User: The target is the bacterial small ribosomal subunit protein uS7: MRRRKAEIRHIKPDAQFADKLVTRFVNCLMKDGKKNTARKILYQAFEIIEEKTGKPGIEVFREALGNAAPVIEVRSRRVGGSTYQVPVEVRTERSTALGMRWLINSAKNRNDKSMSSRLARELTDAANNEGGAVRKKDETHRMAEANKAFAHFRF

The starting design is a 67-residue minibinder: SKEEEFKKFIEVLKKQGKFGLEVFKQRLKGMPRDILRELLEFIQNSPDRDDEFNKQVAEFIITLLNQ

Folding the sequences together gives this model.
Amino acid sequence: MRRRKAEIRHIKPDAQFADKLVTRFVNCLMKDGKKNTARKILYQAFEIIEEKTGKPGIEVFREALGNAAPVIEVRSRRVGGSTYQVPVEVRTERSTALGMRWLINSAKNRNDKSMSSRLARELTDAANNEGGAVRKKDETHRMAEANKAFAHFRF
Amino acid sequence: SKEEEFKKFIEVLKKQGKFGLEVFKQRLKGMPRDILRELLEFIQNSPDRDDEFNKQVAEFIITLLNQ
């Protein structure tokens, strides 16, 4: 009669900041399984943020992620021989993953000497609704809104 | 009518500005070639054919048709 539910995998909070998003971000930043190196990079970025802004790095990080995470995007759909870009809502899991990816990729493109410095600047800018990750989010949203205006044409 | 739909399509596109042009190019790439030819003819026979925006649209369609 009643079936066992599939077990949901839990992401453990980061030991120092007790934050699941920090753990997820470290996993995204990690290369070759070097989680401790990625964690040190992020912790150093938080220290740089605090020195420059006077705000706790974790608070700036949460705000940055919130500003970089998209809520709508486009996907391709084929109808009647034509291909459309269709606006779709972004689920929370994907939204967070995209925001984290865009923050990391945008930080990598900065000119600072260390990844910690690049990440600190990107996170600080994103928290103020600026920087590469937020620009990518805004472009994604604008593309979705523009496609909404064309949704009723048959071609 | 198809001409009415083309007219509305161009009007919506113009209202979107630079972003509308990007969406328009992606949408044109997905259109059947016969529709592209019909849209090009509509633009070229329009009183507004010399408008800079309409010329850019026509030039892009020609580029697609020559591929």

Where is the site?

Advisor: It covers a target helix (E139, R142, M143, E145, A146, N147, A149, F150), the terminal loop beyond it (F153, F155), and strand residues S82, Y84 and Q85. All replacements are in the binder. The structures and every change in binding are computed, and none is confirmed by measurement.

User: What does F9I/R27D do, in helices 1 and 2?

Advisor: This variant is a poorer predicted binder than the start. It removes a ring and reverses a charge, but neither design settles reliably on the target, so contacts cannot explain the difference. The start remains the incumbent, the best design so far.

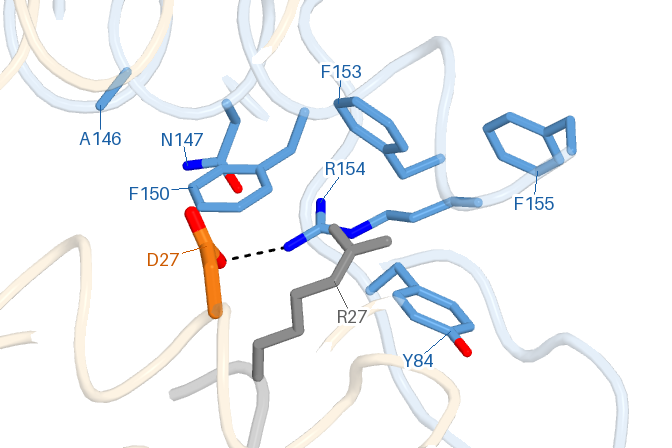
R27D near target Y84, F150 and F155, with the old side chain gray, the new one orange and target residues blue. In every panel, a dashed line is a polar contact in that particular model; only those that persist from model to model count as bonds in the text.

User: What about L13M/F24W, in the same helices?

Advisor: Predicted affinity rises, and this becomes the incumbent. The binder now has a defined placement, with M13 resting against target F150 and W24 grazing it. Flexible methionine and a broad indole plausibly suit that aromatic ring, though their contributions cannot be separated.

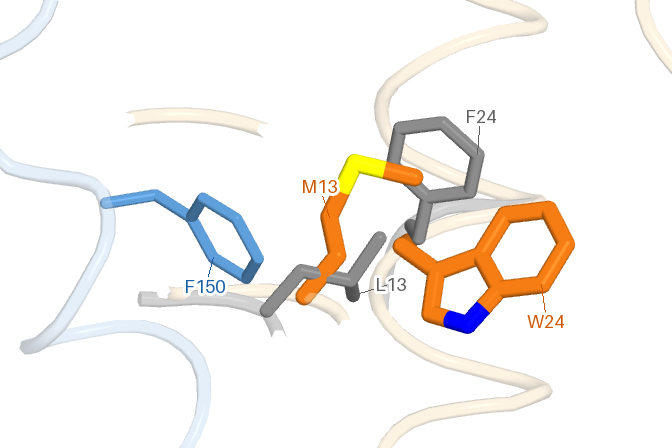
L13M and F24W beside target F150.

User: And F6M/F19Y?

Advisor: The modelled interaction gets weaker, so both are dropped. In helix 1, M6 keeps the contact F6 has with target F155. In helix 2, F19 lies across target E139, R142 and M143, whereas Y19 holds only R142. Binder E5 gains a contact with target F153, and E5 and R27 gain hydrogen bonds to the target backbone, while Q16 loses its bond to A146. The added hydroxyl may suit position 19 poorly, but it is not tested alone.

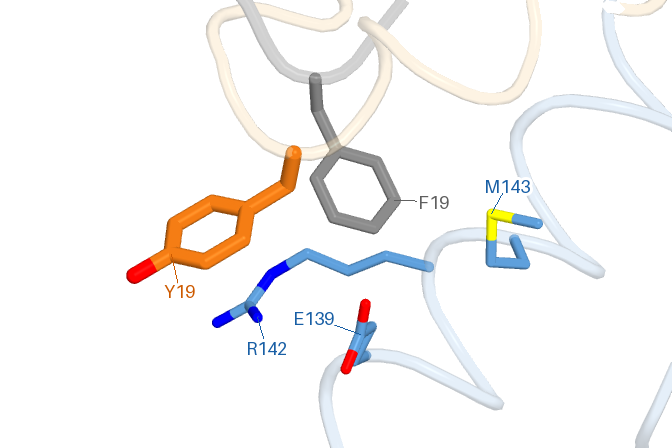
F19Y with target E139, R142 and M143.

User: How does E5T/F9A/N54W fare?

Advisor: It is a better predicted binder and takes over as incumbent. T5 keeps the contact with target F155, and A9 retains F153 and F155 while giving up F150. W54, in helix 4, has no lasting target contact, like the asparagine before it.

The surroundings shift too. Binder M13 gains target A149, E22 gains M143 and W24 settles onto F150, while V12 loses A149 and F150, and Q16 loses its hydrogen bond to the A146 backbone. Removing a bulky ring may let the helices reseat, but no single replacement can take the credit.

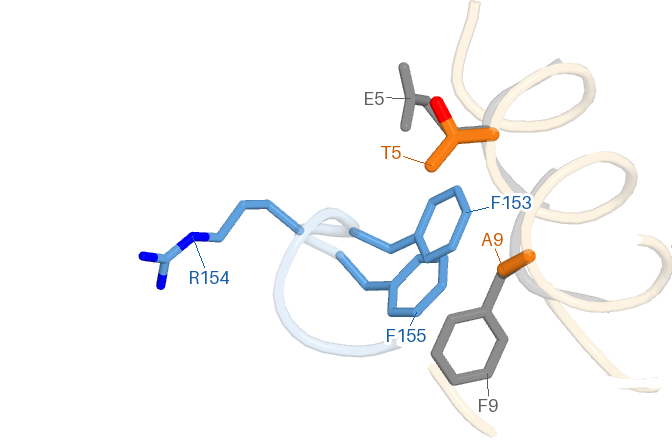
F9A and E5T near target F153, R154 and F155, with the old binder overlaid on the new pose.

User: What happens with M13I/E22A?

Advisor: Computed binding goes down sharply, and the binder's placement becomes uncertain. The incumbent keeps M13 against target A149 and F150, and helix 2's E22 against M143. Branched isoleucine may not fit where methionine does, and alanine lacks glutamate's reach. Either could be responsible.

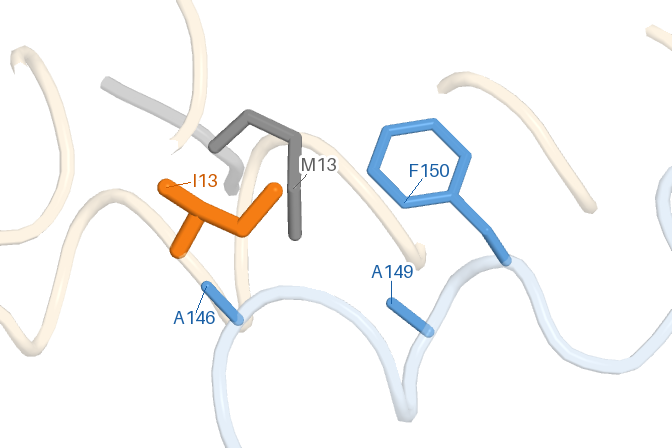
M13I with target A146, A149 and F150.

User: And M31F, in the loop after helix 2?

Advisor: Predicted affinity falls steeply, and no dependable pose remains. M31, which stays, leans on target F155. Both side chains are hydrophobic, so shape is the likely issue: methionine can bend into a space that a rigid ring cannot.

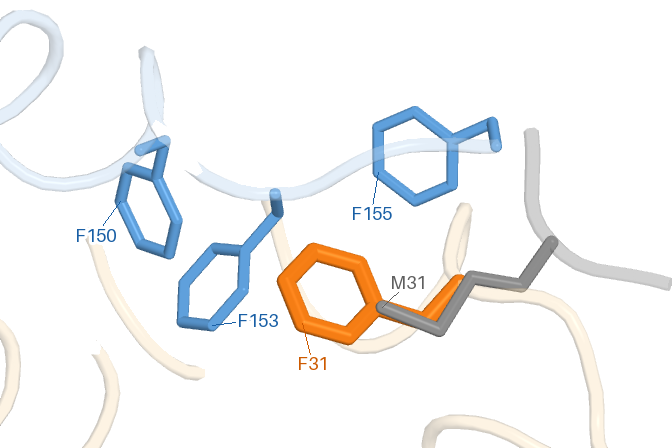
M31F near target F150, F153 and F155.

User: What does Q16H do, in helix 1?

Advisor: The modelled interaction gets stronger, making this the incumbent. Q16 touches only target A146, while H16 spreads over E145, A146 and A149. A flat, polar ring probably suits this patch, covering the small alanines while tolerating the neighboring glutamate.

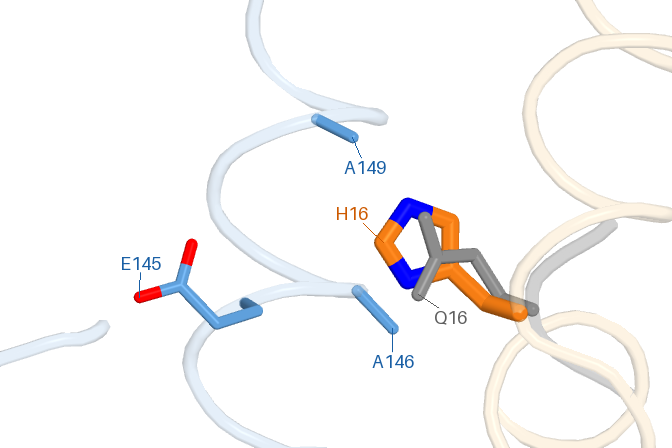
Q16H against target E145, A146 and A149.

User: How about I35F, in helix 3?

Advisor: Predicted affinity decreases greatly, and the incumbent stands. I35 only brushes target F155. A longer side chain could in principle close that gap, but this variant has no reliable placement, perhaps because the ring lacks room in these surroundings.

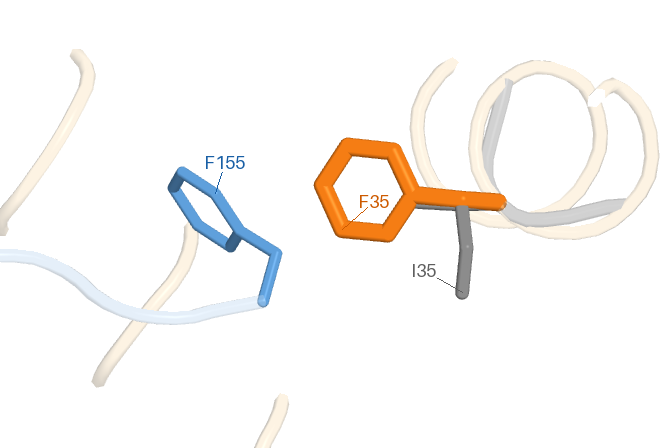
I35F near target F155, with the variant overlaid on the earlier pose.

User: And R27M?

Advisor: It is a much poorer predicted binder, so R27 stays. The arginine lies against target Y84 and F150, bridging strand and helix, and with methionine the pose is no longer well defined. Arginine's flat, charged tip can interact favorably with aromatic rings, which may be what methionine fails to supply.

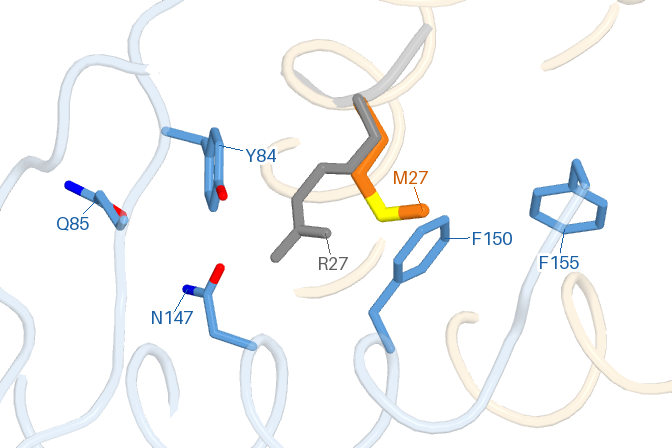
R27M near target Y84, F150 and F155, with the variant overlaid on the earlier pose.

User: What comes of A9L?

Advisor: Computed binding is essentially unchanged, and A9 is kept. Leucine adds target F150 to alanine's contacts with F153 and F155, but binder M13 loses A149. The gain and loss may cancel. Position 9 apparently has room for more than a methyl group without benefiting from it.

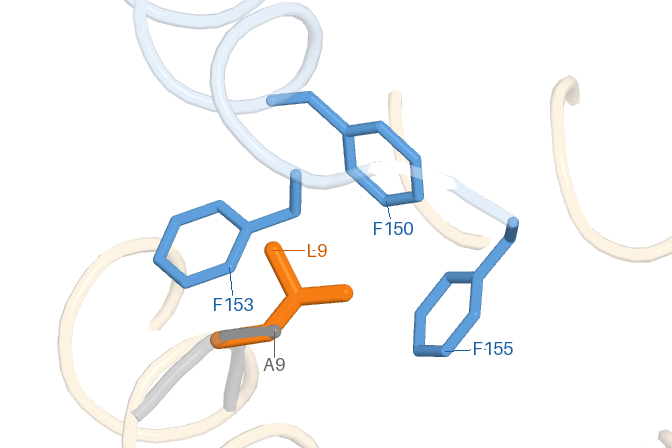
A9L among target F150, F153 and F155.

User: What about T5F/A9V/R27F?

Advisor: The modelled interaction gets far weaker, and none is kept. Position 5 moves from target F155 to F153, and position 9 trades both for F150. F27 holds F150 but loses Y84, while binder W24 loses F155. Despite the added hydrophobic bulk, the grip on the target's terminal residue loosens. Losing the arginine may account for much of the drop, given R27M.

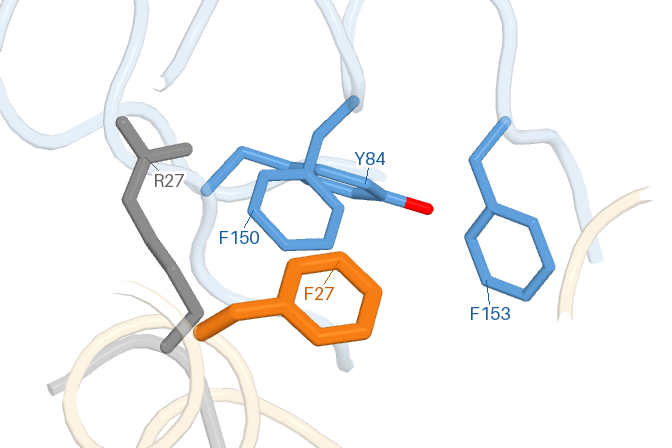
R27F with target Y84, F150 and F153, the old binder overlaid on the new pose.

User: And V23W, in helix 2?

Advisor: Predicted affinity falls a long way, leaving the incumbent in place. V23 nestles among target A146, N147 and F150, and the variant finds no convincing seat. Tryptophan is probably too large for a spot so close to the target helix.

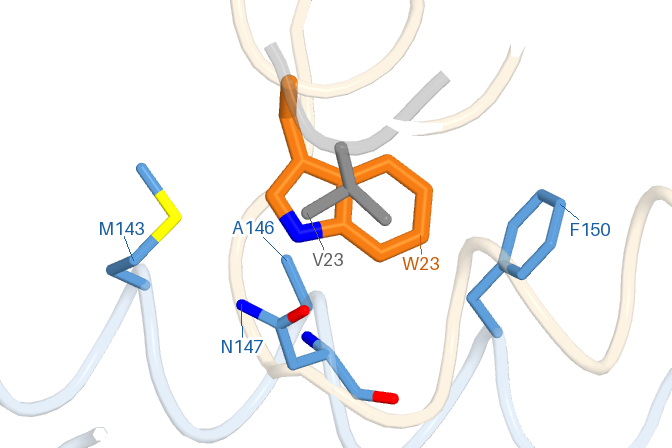
V23W near target A146, N147 and F150, with the variant overlaid on the earlier pose.

User: How does E22D fare?

Advisor: Computed binding goes down, so E22 remains. Glutamate rests against target M143, which aspartate scarcely reaches. The charge is the same, suggesting that the extra methylene is what helps.

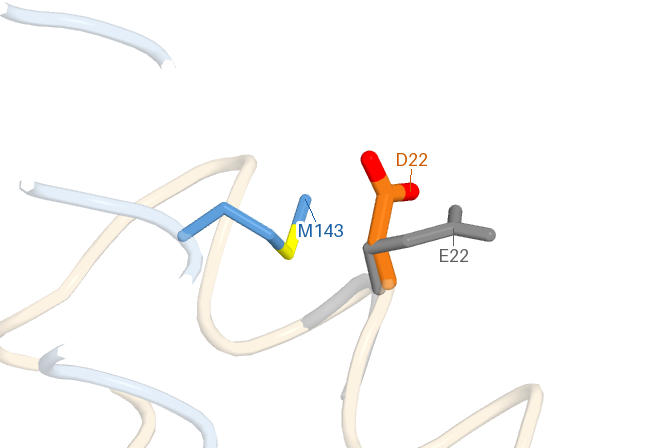
E22D beside target M143.

User: What does F6L/V12M/F19L do?

Advisor: Predicted affinity decreases sharply, the placement becomes unreliable, and all are dropped. In the incumbent, F6 meets target F155, V12 in helix 1 meets F153, and F19 covers E139, R142 and M143. Losing aromatic surface at both ends of the site could be costly, though the longer M12 may also interfere.

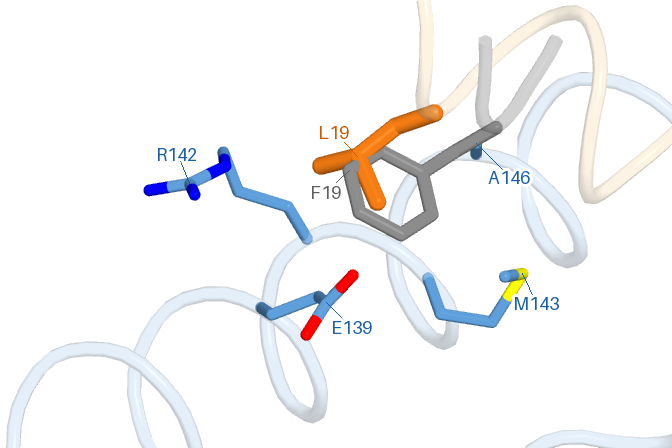
F19L near target E139, R142, M143 and A146.

User: And I35F/Q44R, both in helix 3?

Advisor: This is a far poorer predicted binder than the incumbent, which stays. Q44 makes no persistent target contact, and I35 only skims target F155. As with I35F alone, no trustworthy pose emerges, so R44 does not appear to compensate.

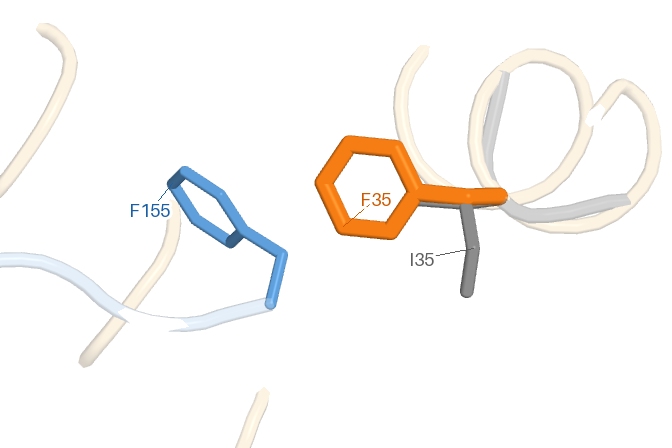
I35F near target F155, with the variant overlaid on the earlier pose.

User: What about P32S/I35F?

Advisor: Predicted affinity increases, and the pair enters the incumbent. F35 now sits firmly against target F155. Loop position 32 has no sustained target contact as either proline or serine, yet S32 is the only difference from the I35F variant. Releasing proline's backbone constraint may let the loop and helix 3 accommodate the ring. P32S is not tested alone, so its separate value is unknown.

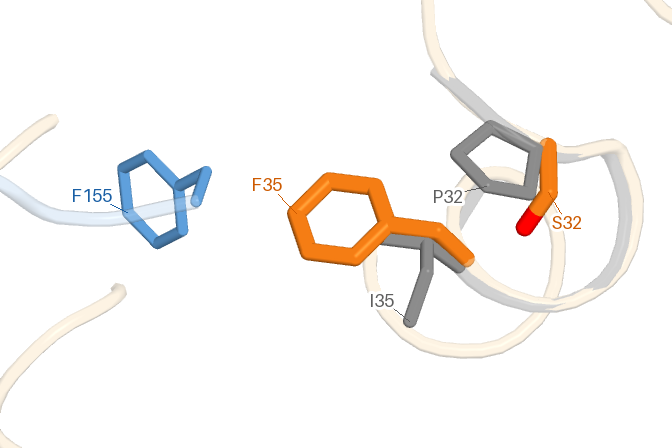
I35F and P32S with target F155, the old binder overlaid on the new pose.

User: How does A9S/F19W do?

Advisor: The modelled interaction gets weaker, and neither is kept. S9 preserves the contacts with target F153 and F155 but brings a hydroxyl into a hydrophobic spot. W19 keeps R142 and M143 and loses E139, so the bigger ring covers less of the helix. Either change could contribute.

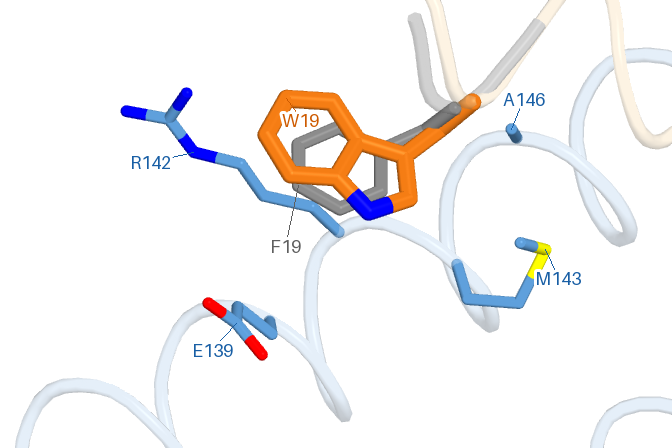
F19W with target E139, R142, M143 and A146.

User: And F19H/Q26V/R27M, all in helix 2?

Advisor: Computed binding goes down heavily, so the incumbent holds. V26 makes closer contact with target Q85 than glutamine does, but H19 loses E139 and only grazes R142 and M143. M27 keeps F150 without Y84, and binder W24 loses F155. Those losses probably outweigh the gain at the strand.

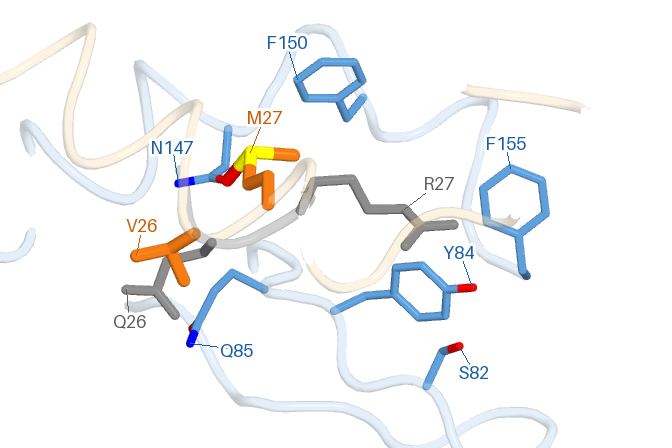
R27M and Q26V near target Y84, Q85, F150 and F155.

User: Which design is best overall?

Advisor: The one carrying E5T/F9A/L13M/Q16H/F24W/P32S/I35F/N54W. It is a far better predicted binder than the start, with a confidently modelled interface.

Its sequence is: SKEETFKKAIEVMKKHGKFGLEVWKQRLKGMSRDFLRELLEFIQNSPDRDDEFWKQVAEFIITLLNQ

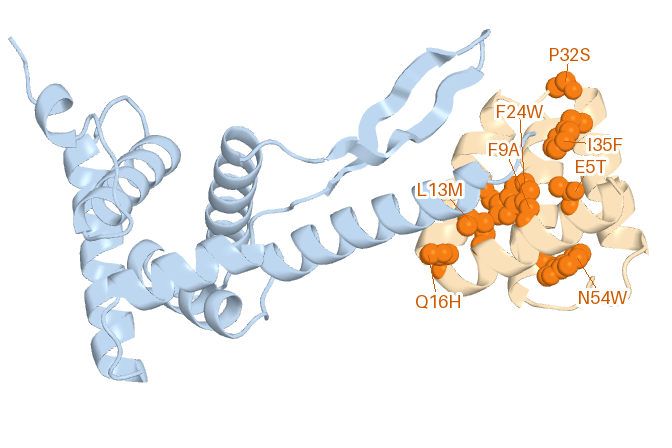
The whole final complex, with the target pale blue, the binder pale orange and side chains that differ from the start as orange spheres.

User: What does this target want from a binder?

Advisor: The predictions favor a closely fitted, largely hydrophobic surface around the target's F150, F153 and F155. Binder T5, F6, A9, W24, M31 and F35 surround F155, while K8, A9 and V12 meet F153, and M13, V23, W24 and R27 meet F150. Methionine suits 13 and 31, alanine or leucine serves at 9, and phenylalanine at 35 is favored only alongside S32.

Along the target helix, they favor histidine at binder position 16 over the alanines, compact valine at 23, and glutamate at 22, long enough to reach M143. Phenylalanine looks best at 19, although every alternative comes with other replacements. Arginine at 27 links target F150 to Y84.

They disfavor removing that arginine, shortening E22, placing bulky rings at 23 or 31, and introducing F35 while P32 remains.